The target is the putative regulatory protein SAMN05421659_106152 from Eubacteriales.

Target sequence: MTQLINIGFGNIVNSDKIVAIIAPDSAPAKRLVQNSKETGNVVDATQGRRTRAVIITDSAHVILSALLPETISGRYKGEDNE

Starting antibody Fv, numbered sequentially along each chain: VH: EVQLVESGGGLIQPGGSLRLSCVVSGFTVSENLMSWIRQAPGKGLEWVSVILTSGEIHYADSVKGRFTISRDSSQNTLYLQMNSLRAEDTAVYYCARLLNNRGAWGQGTLVTVSS VL: DIQMTQSPSPLSASVGDRVTITCQASQDVIEVFNWYQQKPGKAPKLLIHDVSILKAGVPSRFSGSGSGTDFTFTISSLQPEDIATYYCQQFDDDSITFGGGTKVEIK

A model of the two together, with the target as the first chain:
Amino acid sequence: MTQLINIGFGNIVNSDKIVAIIAPDSAPAKRLVQNSKETGNVVDATQGRRTRAVIITDSAHVILSALLPETISGRYKGEDNE
Amino acid sequence: EVQLVESGGGLIQPGGSLRLSCVVSGFTVSENLMSWIRQAPGKGLEWVSVILTSGEIHYADSVKGRFTISRDSSQNTLYLQMNSLRAEDTAVYYCARLLNNRGAWGQGTLVTVSS
Amino acid sequence: DIQMTQSPSPLSASVGDRVTITCQASQDVIEVFNWYQQKPGKAPKLLIHDVSILKAGVPSRFSGSGSGTDFTFTISSLQPEDIATYYCQQFDDDSITFGGGTKVEIK
Repeated sequence: MTQLINIGFGNIVNSDKIVAIIAPDSAPAKRLVQNSKETGNVVDATQGRRTRAVIITDSAHVILSALLPETISGRYKGEDNE
Repeated sequence: EVQLVESGGGLIQPGGSLRLSCVVSGFTVSENLMSWIRQAPGKGLEWVSVILTSGEIHYADSVKGRFTISRDSSQNTLYLQMNSLRAEDTAVYYCARLLNNRGAWGQGTLVTVSS
Repeated sequence: DIQMTQSPSPLSASVGDRVTITCQASQDVIEVFNWYQQKPGKAPKLLIHDVSILKAGVPSRFSGSGSGTDFTFTISSLQPEDIATYYCQQFDDDSITFGGGTKVEIK
């Protein structure tokens, strides 16, 4: 089911296109972001704020968000109840 | 069932120390954003500290250098070490999981700092 | 630090009235904005998360809206059990801030 998810500053992503949401600080995450910059596949949605999440899409684009991974994942359908 | 149970509050003189504990069940403390929030008698809510899932820690300016937040995954417990206590630290201290619809609070533990 | 200015405080209204509470942040709120209800002697209870999403089990008379720096909480028809203090809360970057609270009373 398609959901549109706010990933900060009014930027919206189709949840069906998200492959993974990872923290930015690991060596693999940093290498992925750098490689994606070199190929022009980075979308910077942070507006200059600190990157808190790296969103990997099924189109090989990588989106940088200032929201925590937990915040983004909590916006998925079915995570609203305990 | 999600439960957060605070303990360790009490009466202490200014300059003293207390360690608050929050025993958590129903979720894993280290996999959640955990926070201490306090409420002075008759006053509003005031954030004290947060520990992120990554282990990153932040404090309110009013407690920096005096309070230390920590967690112990083996006991599923959140802690607040409070040193150099002042009268203005008198409050009910709540342990909370903050974020999204998964917010949950304990019942609070009273800390009174008085001569 | 982000400051949260919450108004009115206090607020007196009659049963059945539409009640509106606002919070104004000193900077844009980008990550999390929530509303809590607190009854005397009790811990706060989450009512609304992510600006406008009601927590399961919360009556539909409660609603939230807003963006940027301006956020609104509404009770469409005040009930006697809604007597409480209401707090807004933001989480942005590395800080958490609560509004000063709005005590809602029946007149």

All structures and binding effects here are model predictions, and experiments might show otherwise.

What happens with heavy p.Leu99Val in CDR-H3 and light p.Val32His in CDR-L1?

Prediction: The variant binds more weakly than the starting design, our reference. Heavy Leu99 packs against target Glu70, and light Val32 grazes target Thr71. With the former shortened and the latter enlarged, the model finds no reliable placement.

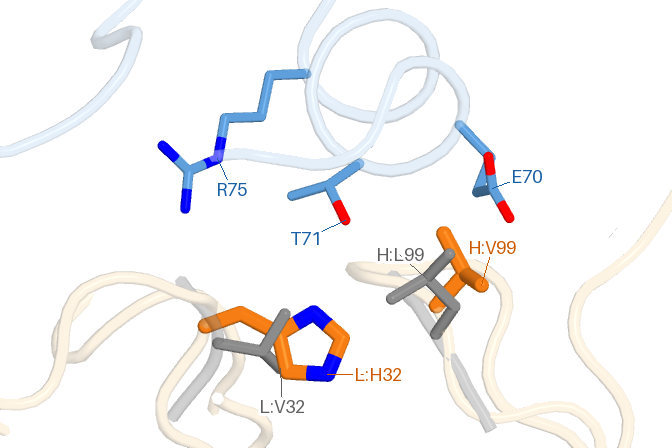
Heavy p.Leu99Val and light p.Val32His near target Glu70, Thr71 and Arg75, with old side chains gray, new ones orange and target residues blue. In every panel, a dashed line is a polar contact in that particular model; a bond that most other predictions lack is treated as absent in the text.

How about heavy p.Leu52Arg in CDR-H2 with light p.Asp92Leu in CDR-L3?

Prediction: Binding is stronger, and this becomes the reference. Heavy 52 trades packing on target Leu68 for packing and a salt bridge with Glu70, despite nearby target Arg52. Light Leu92 brushes target Ala66, Leu67 and Leu68, plausibly suiting these nonpolar neighbors. The pose also shifts, complicating attribution.

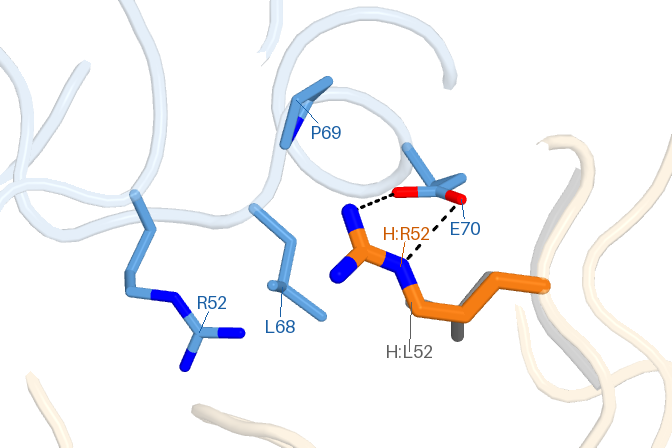
Heavy p.Leu52Arg near target Arg52, Leu68 and Glu70.

What follows from heavy p.Arg52Ser with light p.Asp28Asn in CDR-L1?

Prediction: Binding is far weaker, with no dependable pose. Serine cannot reproduce the heavy Arg52 salt bridge to target Glu70. Light Asp28 has a backbone hydrogen bond to target Arg49, and asparagine removes a potentially helpful charge there.

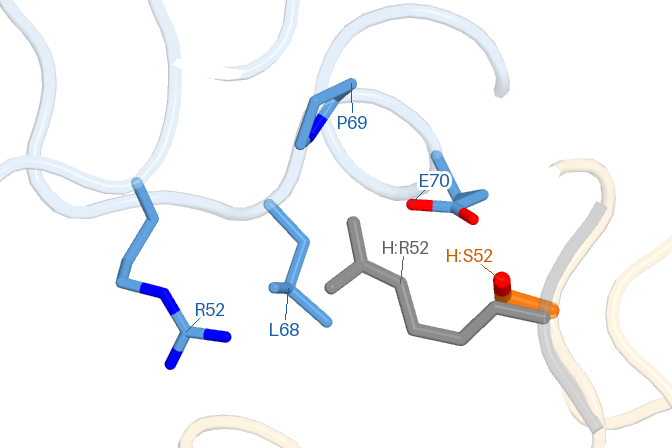
Heavy p.Arg52Ser overlaid on the reference pose near target Leu68 and Glu70.

Suppose we combine heavy p.Thr53Ser, light p.Asp28Lys and light p.Leu92Phe?

Prediction: The variant binds much more weakly, and its placement is uncertain. In the reference, heavy Thr53 hydrogen-bonds to target Glu70. Light Lys28 might repel target Arg49, and light Phe92 might crowd the loop that leucine only brushes.

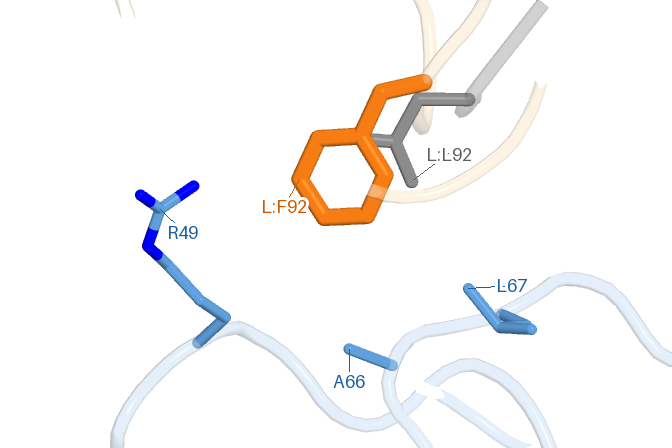
Light p.Leu92Phe beside target Arg49, Ala66 and Leu67.

What of heavy p.Arg52Ile and p.Arg102Met, together with light p.Glu31Leu and p.Leu92Gly?

Prediction: Binding weakens sharply, and no trustworthy pose emerges. The heavy arginines pair with target Glu70 (from 52) and Asp80 and Glu82 (from 102), which uncharged replacements cannot do. Both light residues start with only faint contacts.

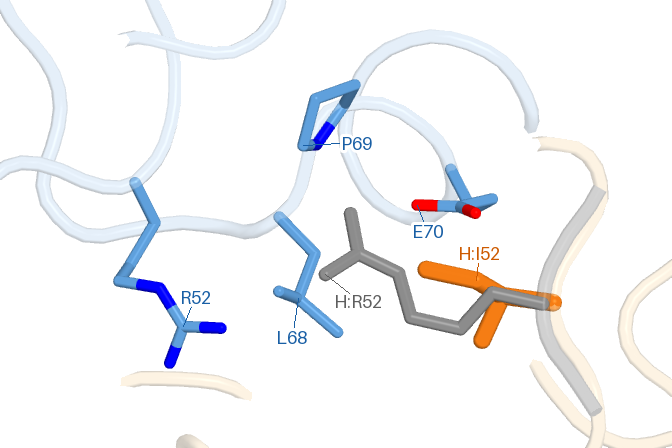
Heavy p.Arg52Ile overlaid on the reference pose near target Leu68 and Glu70.

Do heavy p.Gly26Lys in CDR-H1 and light p.Gln27Glu in CDR-L1 change anything?

Prediction: Binding is essentially unchanged, so the reference stays. Light 27 exchanges a hydrogen bond to target Arg49 for a salt bridge, while heavy 26 loses its slight touch on target Glu82. An added charge pair need not pay, perhaps because burying charges costs hydration.

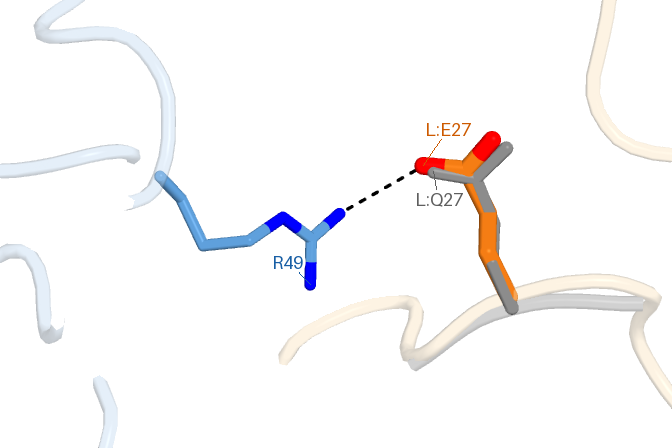
Light p.Gln27Glu beside target Arg49.

Where do heavy p.Phe27Met in CDR-H1 and heavy p.Asn101Pro in CDR-H3 take us?

Prediction: The variant binds more tightly and becomes the reference. Heavy Asn101 only skims target Gly74, whereas proline packs against Gly78 and Glu79, possibly stiffening CDR-H3 too. Target Glu79 also gains packing from heavy Arg102 and a salt bridge from light Lys55. Heavy Met27 makes no lasting contact.

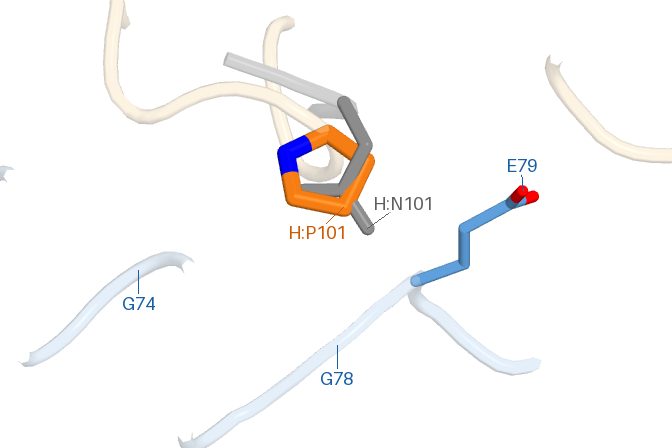
Heavy p.Asn101Pro near target Gly74, Gly78 and Glu79.

What about light p.Ala56Leu in CDR-L2 with light p.Leu92Ile?

Prediction: Binding is weaker. Light 56 keeps its backbone hydrogen bond to target Glu79, and light 92 loses merely a faint touch on target Leu67. These contacts do little to explain the decline.

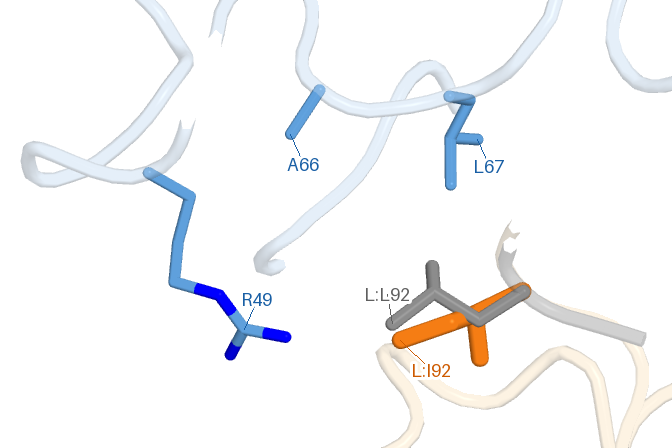
Light p.Leu92Ile near target Arg49, Ala66 and Leu67.

How does the antibody respond to heavy p.Arg102Phe and light p.Val32Ala?

Prediction: It binds far more weakly. Heavy Arg102 packs along target Lys77 to Glu79, hydrogen-bonds to the Gly78 backbone and pairs with Asp80; phenylalanine just grazes Gly78. Light Ala32, probably too short, loses valine's packing on target Thr71.

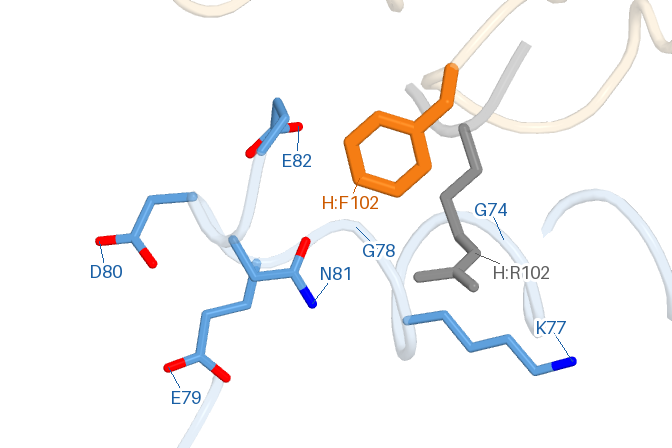
Heavy p.Arg102Phe beside target Lys77 through Glu82.

Now what if the heavy chain takes p.Leu33Tyr, p.Pro101Ile and p.Arg102Gly?

Prediction: Much weaker binding results. Heavy Tyr33 adds target Leu68 to its Glu70 contact, and heavy Ile101 packs on target Glu79 and Asp80. But heavy Gly102 has no side chain to hold the acidic tail, and salt bridges from heavy Arg97 and light Lys55 vanish too, likely outweighing the added packing.

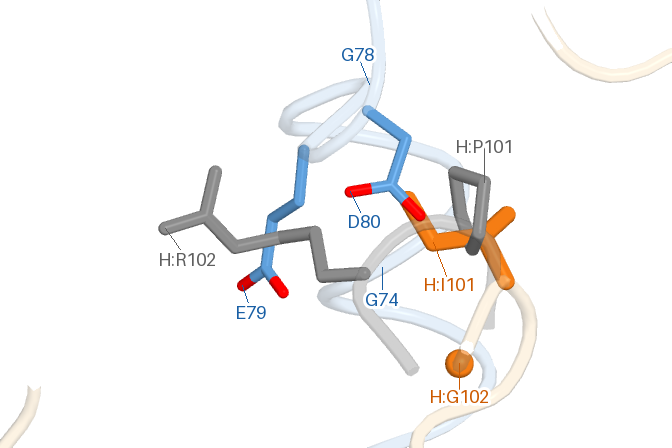
Heavy p.Arg102Gly and p.Pro101Ile near target Gly78, Glu79 and Asp80.

What comes of heavy p.Arg52Phe with light p.Lys55Val, p.Ala56Lys and p.Asp94Tyr?

Prediction: Binding stays about level, and the reference stands. Heavy 52 and light 55 and 94 lose their salt bridges, and light 56 its hydrogen bond. However, heavy Phe52 packs on target Leu68 and Glu70, light Tyr94 on Leu68, and light Asp93 pairs with target Arg50. Aromatic packing may compensate, so a charge at heavy 52 appears dispensable here.

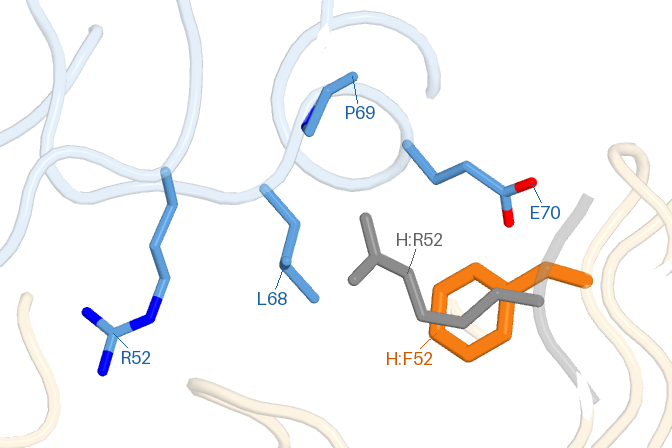
Heavy p.Arg52Phe near target Arg52, Leu68 and Glu70.

How do the polar substitutions light p.Ile30Asn and p.Val32Thr fare in CDR-L1?

Prediction: The variant binds much more weakly. Light Asn30 retains packing on target Gly8, Phe9 and Leu67 and adds a hydrogen bond to the Phe9 backbone. Light Thr32 only brushes target Thr71, where valine packs. Polar groups may be costly to bury on this surface.

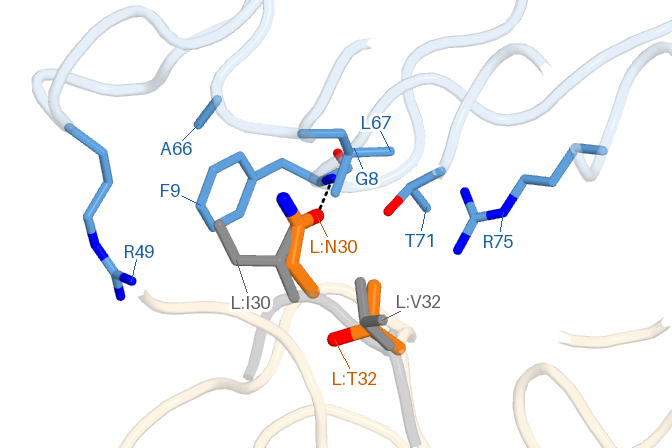
Light p.Ile30Asn and p.Val32Thr near target Phe9, Leu67 and Thr71.

And heavy p.Pro101Arg with light p.Glu31Asp and p.Leu92Asp?

Prediction: Binding is weaker. Heavy Arg101 hydrogen-bonds to the target backbone at Gly74, Lys77 and Gly78, and light Asp31 to target Leu68 and Thr71. Yet the pose shifts, light 92 keeps only its touch on target Leu68, and heavy Arg97 loses target Asp80. The new bonds apparently fail to cover the costs.

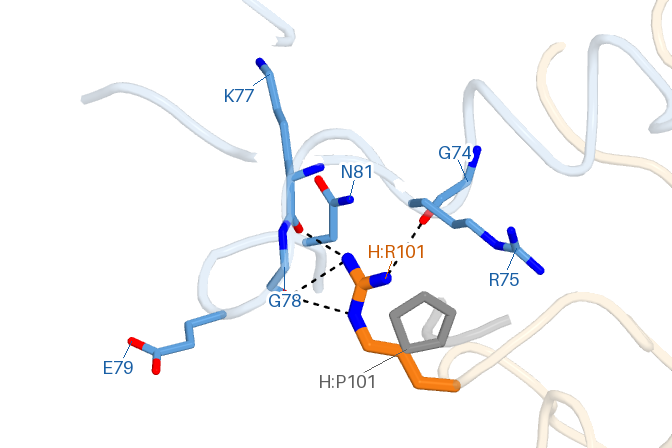
Heavy p.Pro101Arg near target Gly74, Lys77 and Gly78.

What do heavy p.Gly26Arg, light p.Ile53Asn and light p.Asp94Ser bring?

Prediction: Stronger binding makes this the reference. Neither heavy 26 nor light 53 holds a target contact, before or after. In CDR-L3, light 94 gives up its salt bridge to target Arg52, but light Leu92 now packs on that arginine and light Asp93 pairs with target Arg50. Heavy Arg52 also no longer sits near target Arg52, so the benefit may be indirect.

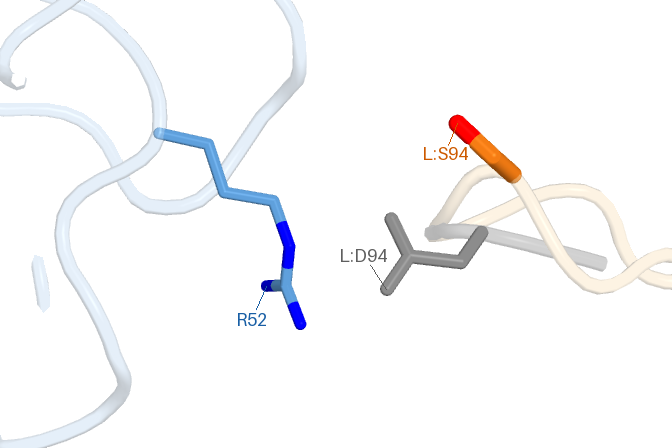
Light p.Asp94Ser beside target Arg52.

What happens when heavy p.Leu99Ile joins light p.Glu31Asp, p.Phe33Leu and p.Val51Ala?

Prediction: The variant binds more tightly and is carried forward. Heavy Ile99 extends packing from target Glu70 to Thr71. Light Asp31 forms a salt bridge with target Arg75, which glutamate only skims, and light Asp28 pairs with target Arg49. Light 33 and 51 make no steady contact. Since light Asp31 also appears in a weaker variant, its value may depend on context.

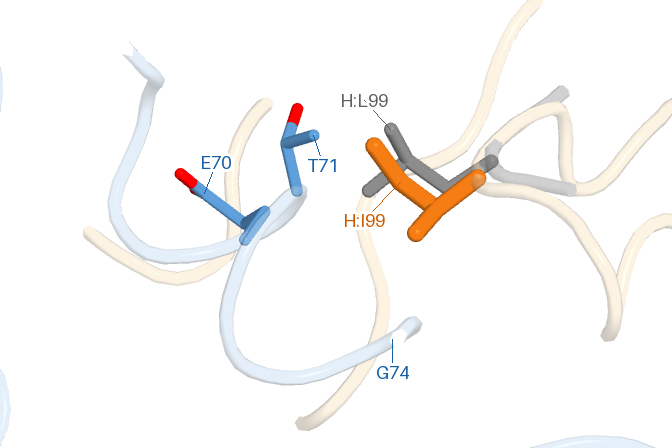
Heavy p.Leu99Ile near target Glu70, Thr71 and Gly74.

What should we expect from heavy p.Arg26Glu and light p.Ile30Tyr?

Prediction: Binding is far weaker. Light Ile30 packs against target Phe9, Ala66 and Leu67, whereas tyrosine keeps only Phe9, suggesting a poor fit. Light Val32 loses target Thr71, and heavy Arg102 loses its bridge to target Asp80. Heavy 26 remains out of contact, though its reversed charge might disfavor the acidic tail.

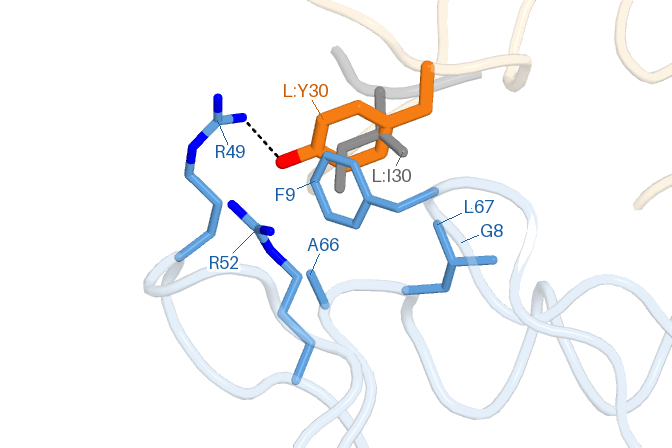
Light p.Ile30Tyr near target Phe9, Ala66 and Leu67.

How do heavy p.Arg97Lys and p.Arg102Ser play out in CDR-H3?

Prediction: The variant binds more weakly. Both arginines form salt bridges with target Asp80. Heavy Lys97 keeps the charge but no steady contact, and heavy Ser102 merely grazes target Glu82. Arginine's reach and broad charged tip may matter here.

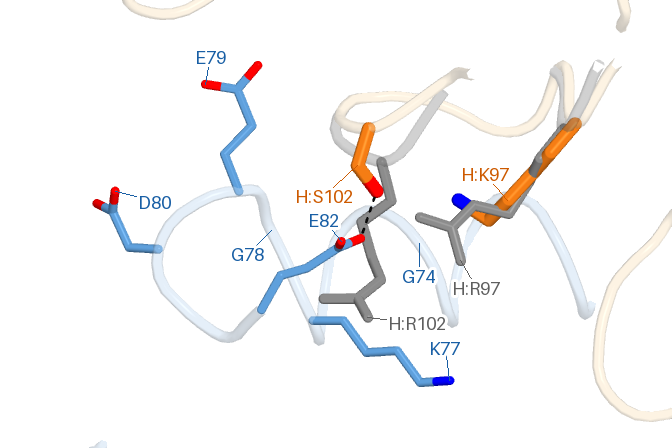
Heavy p.Arg102Ser and p.Arg97Lys near target Lys77, Asp80 and Glu82.

The best design therefore carries heavy p.Gly26Arg, p.Phe27Met, p.Leu52Arg, p.Leu99Ile and p.Asn101Pro, with light p.Glu31Asp, p.Phe33Leu, p.Val51Ala, p.Ile53Asn, p.Asp92Leu and p.Asp94Ser. It is predicted to bind far more tightly than the start, with a confidently modelled interface.

Its sequence: VH: EVQLVESGGGLIQPGGSLRLSCVVSRMTVSENLMSWIRQAPGKGLEWVSVIRTSGEIHYADSVKGRFTISRDSSQNTLYLQMNSLRAEDTAVYYCARLINPRGAWGQGTLVTVSS VL: DIQMTQSPSPLSASVGDRVTITCQASQDVIDVLNWYQQKPGKAPKLLIHDASNLKAGVPSRFSGSGSGTDFTFTISSLQPEDIATYYCQQFLDSSITFGGGTKVEIK

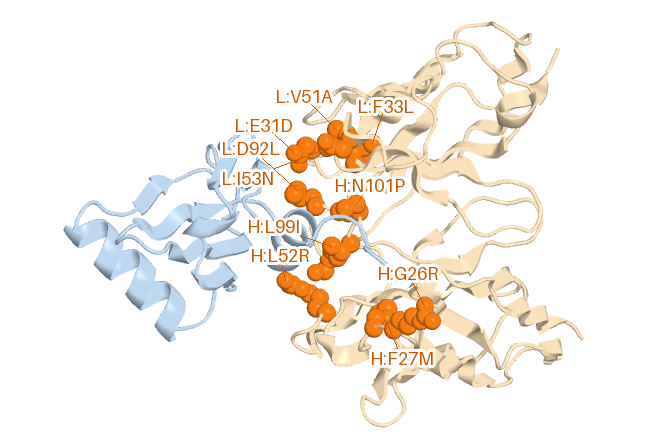
The final complex, with the target pale blue, the binder pale orange and side chains that differ from the start as orange spheres.

What does this target want? Because substitutions come in groups, each preference is an inference. The predictions favor positive residues facing its acidic tail: heavy Arg97 and Arg102 at target Asp80, and light Lys55 at Glu79, with heavy Pro101 packing alongside. Opposite target Arg49, Arg75 and the Arg50 and Arg52 pair, they favor aspartates at light 28, 31, 50 and 93.

Between these charges, they favor medium-sized nonpolar side chains: light Ile30 on target Phe9, Ala66 and Leu67, light Val32 on Thr71, light Leu92 on Arg52, and heavy Leu33 and Ile99 on Glu70. Heavy 52 suits arginine paired with target Glu70, though phenylalanine is tolerated in one combination. The predictions disfavor replacing heavy Arg102, removing the negative charge at light 28, and making light 30 or 32 polar, or changing their size much, even when a hydrogen bond is gained.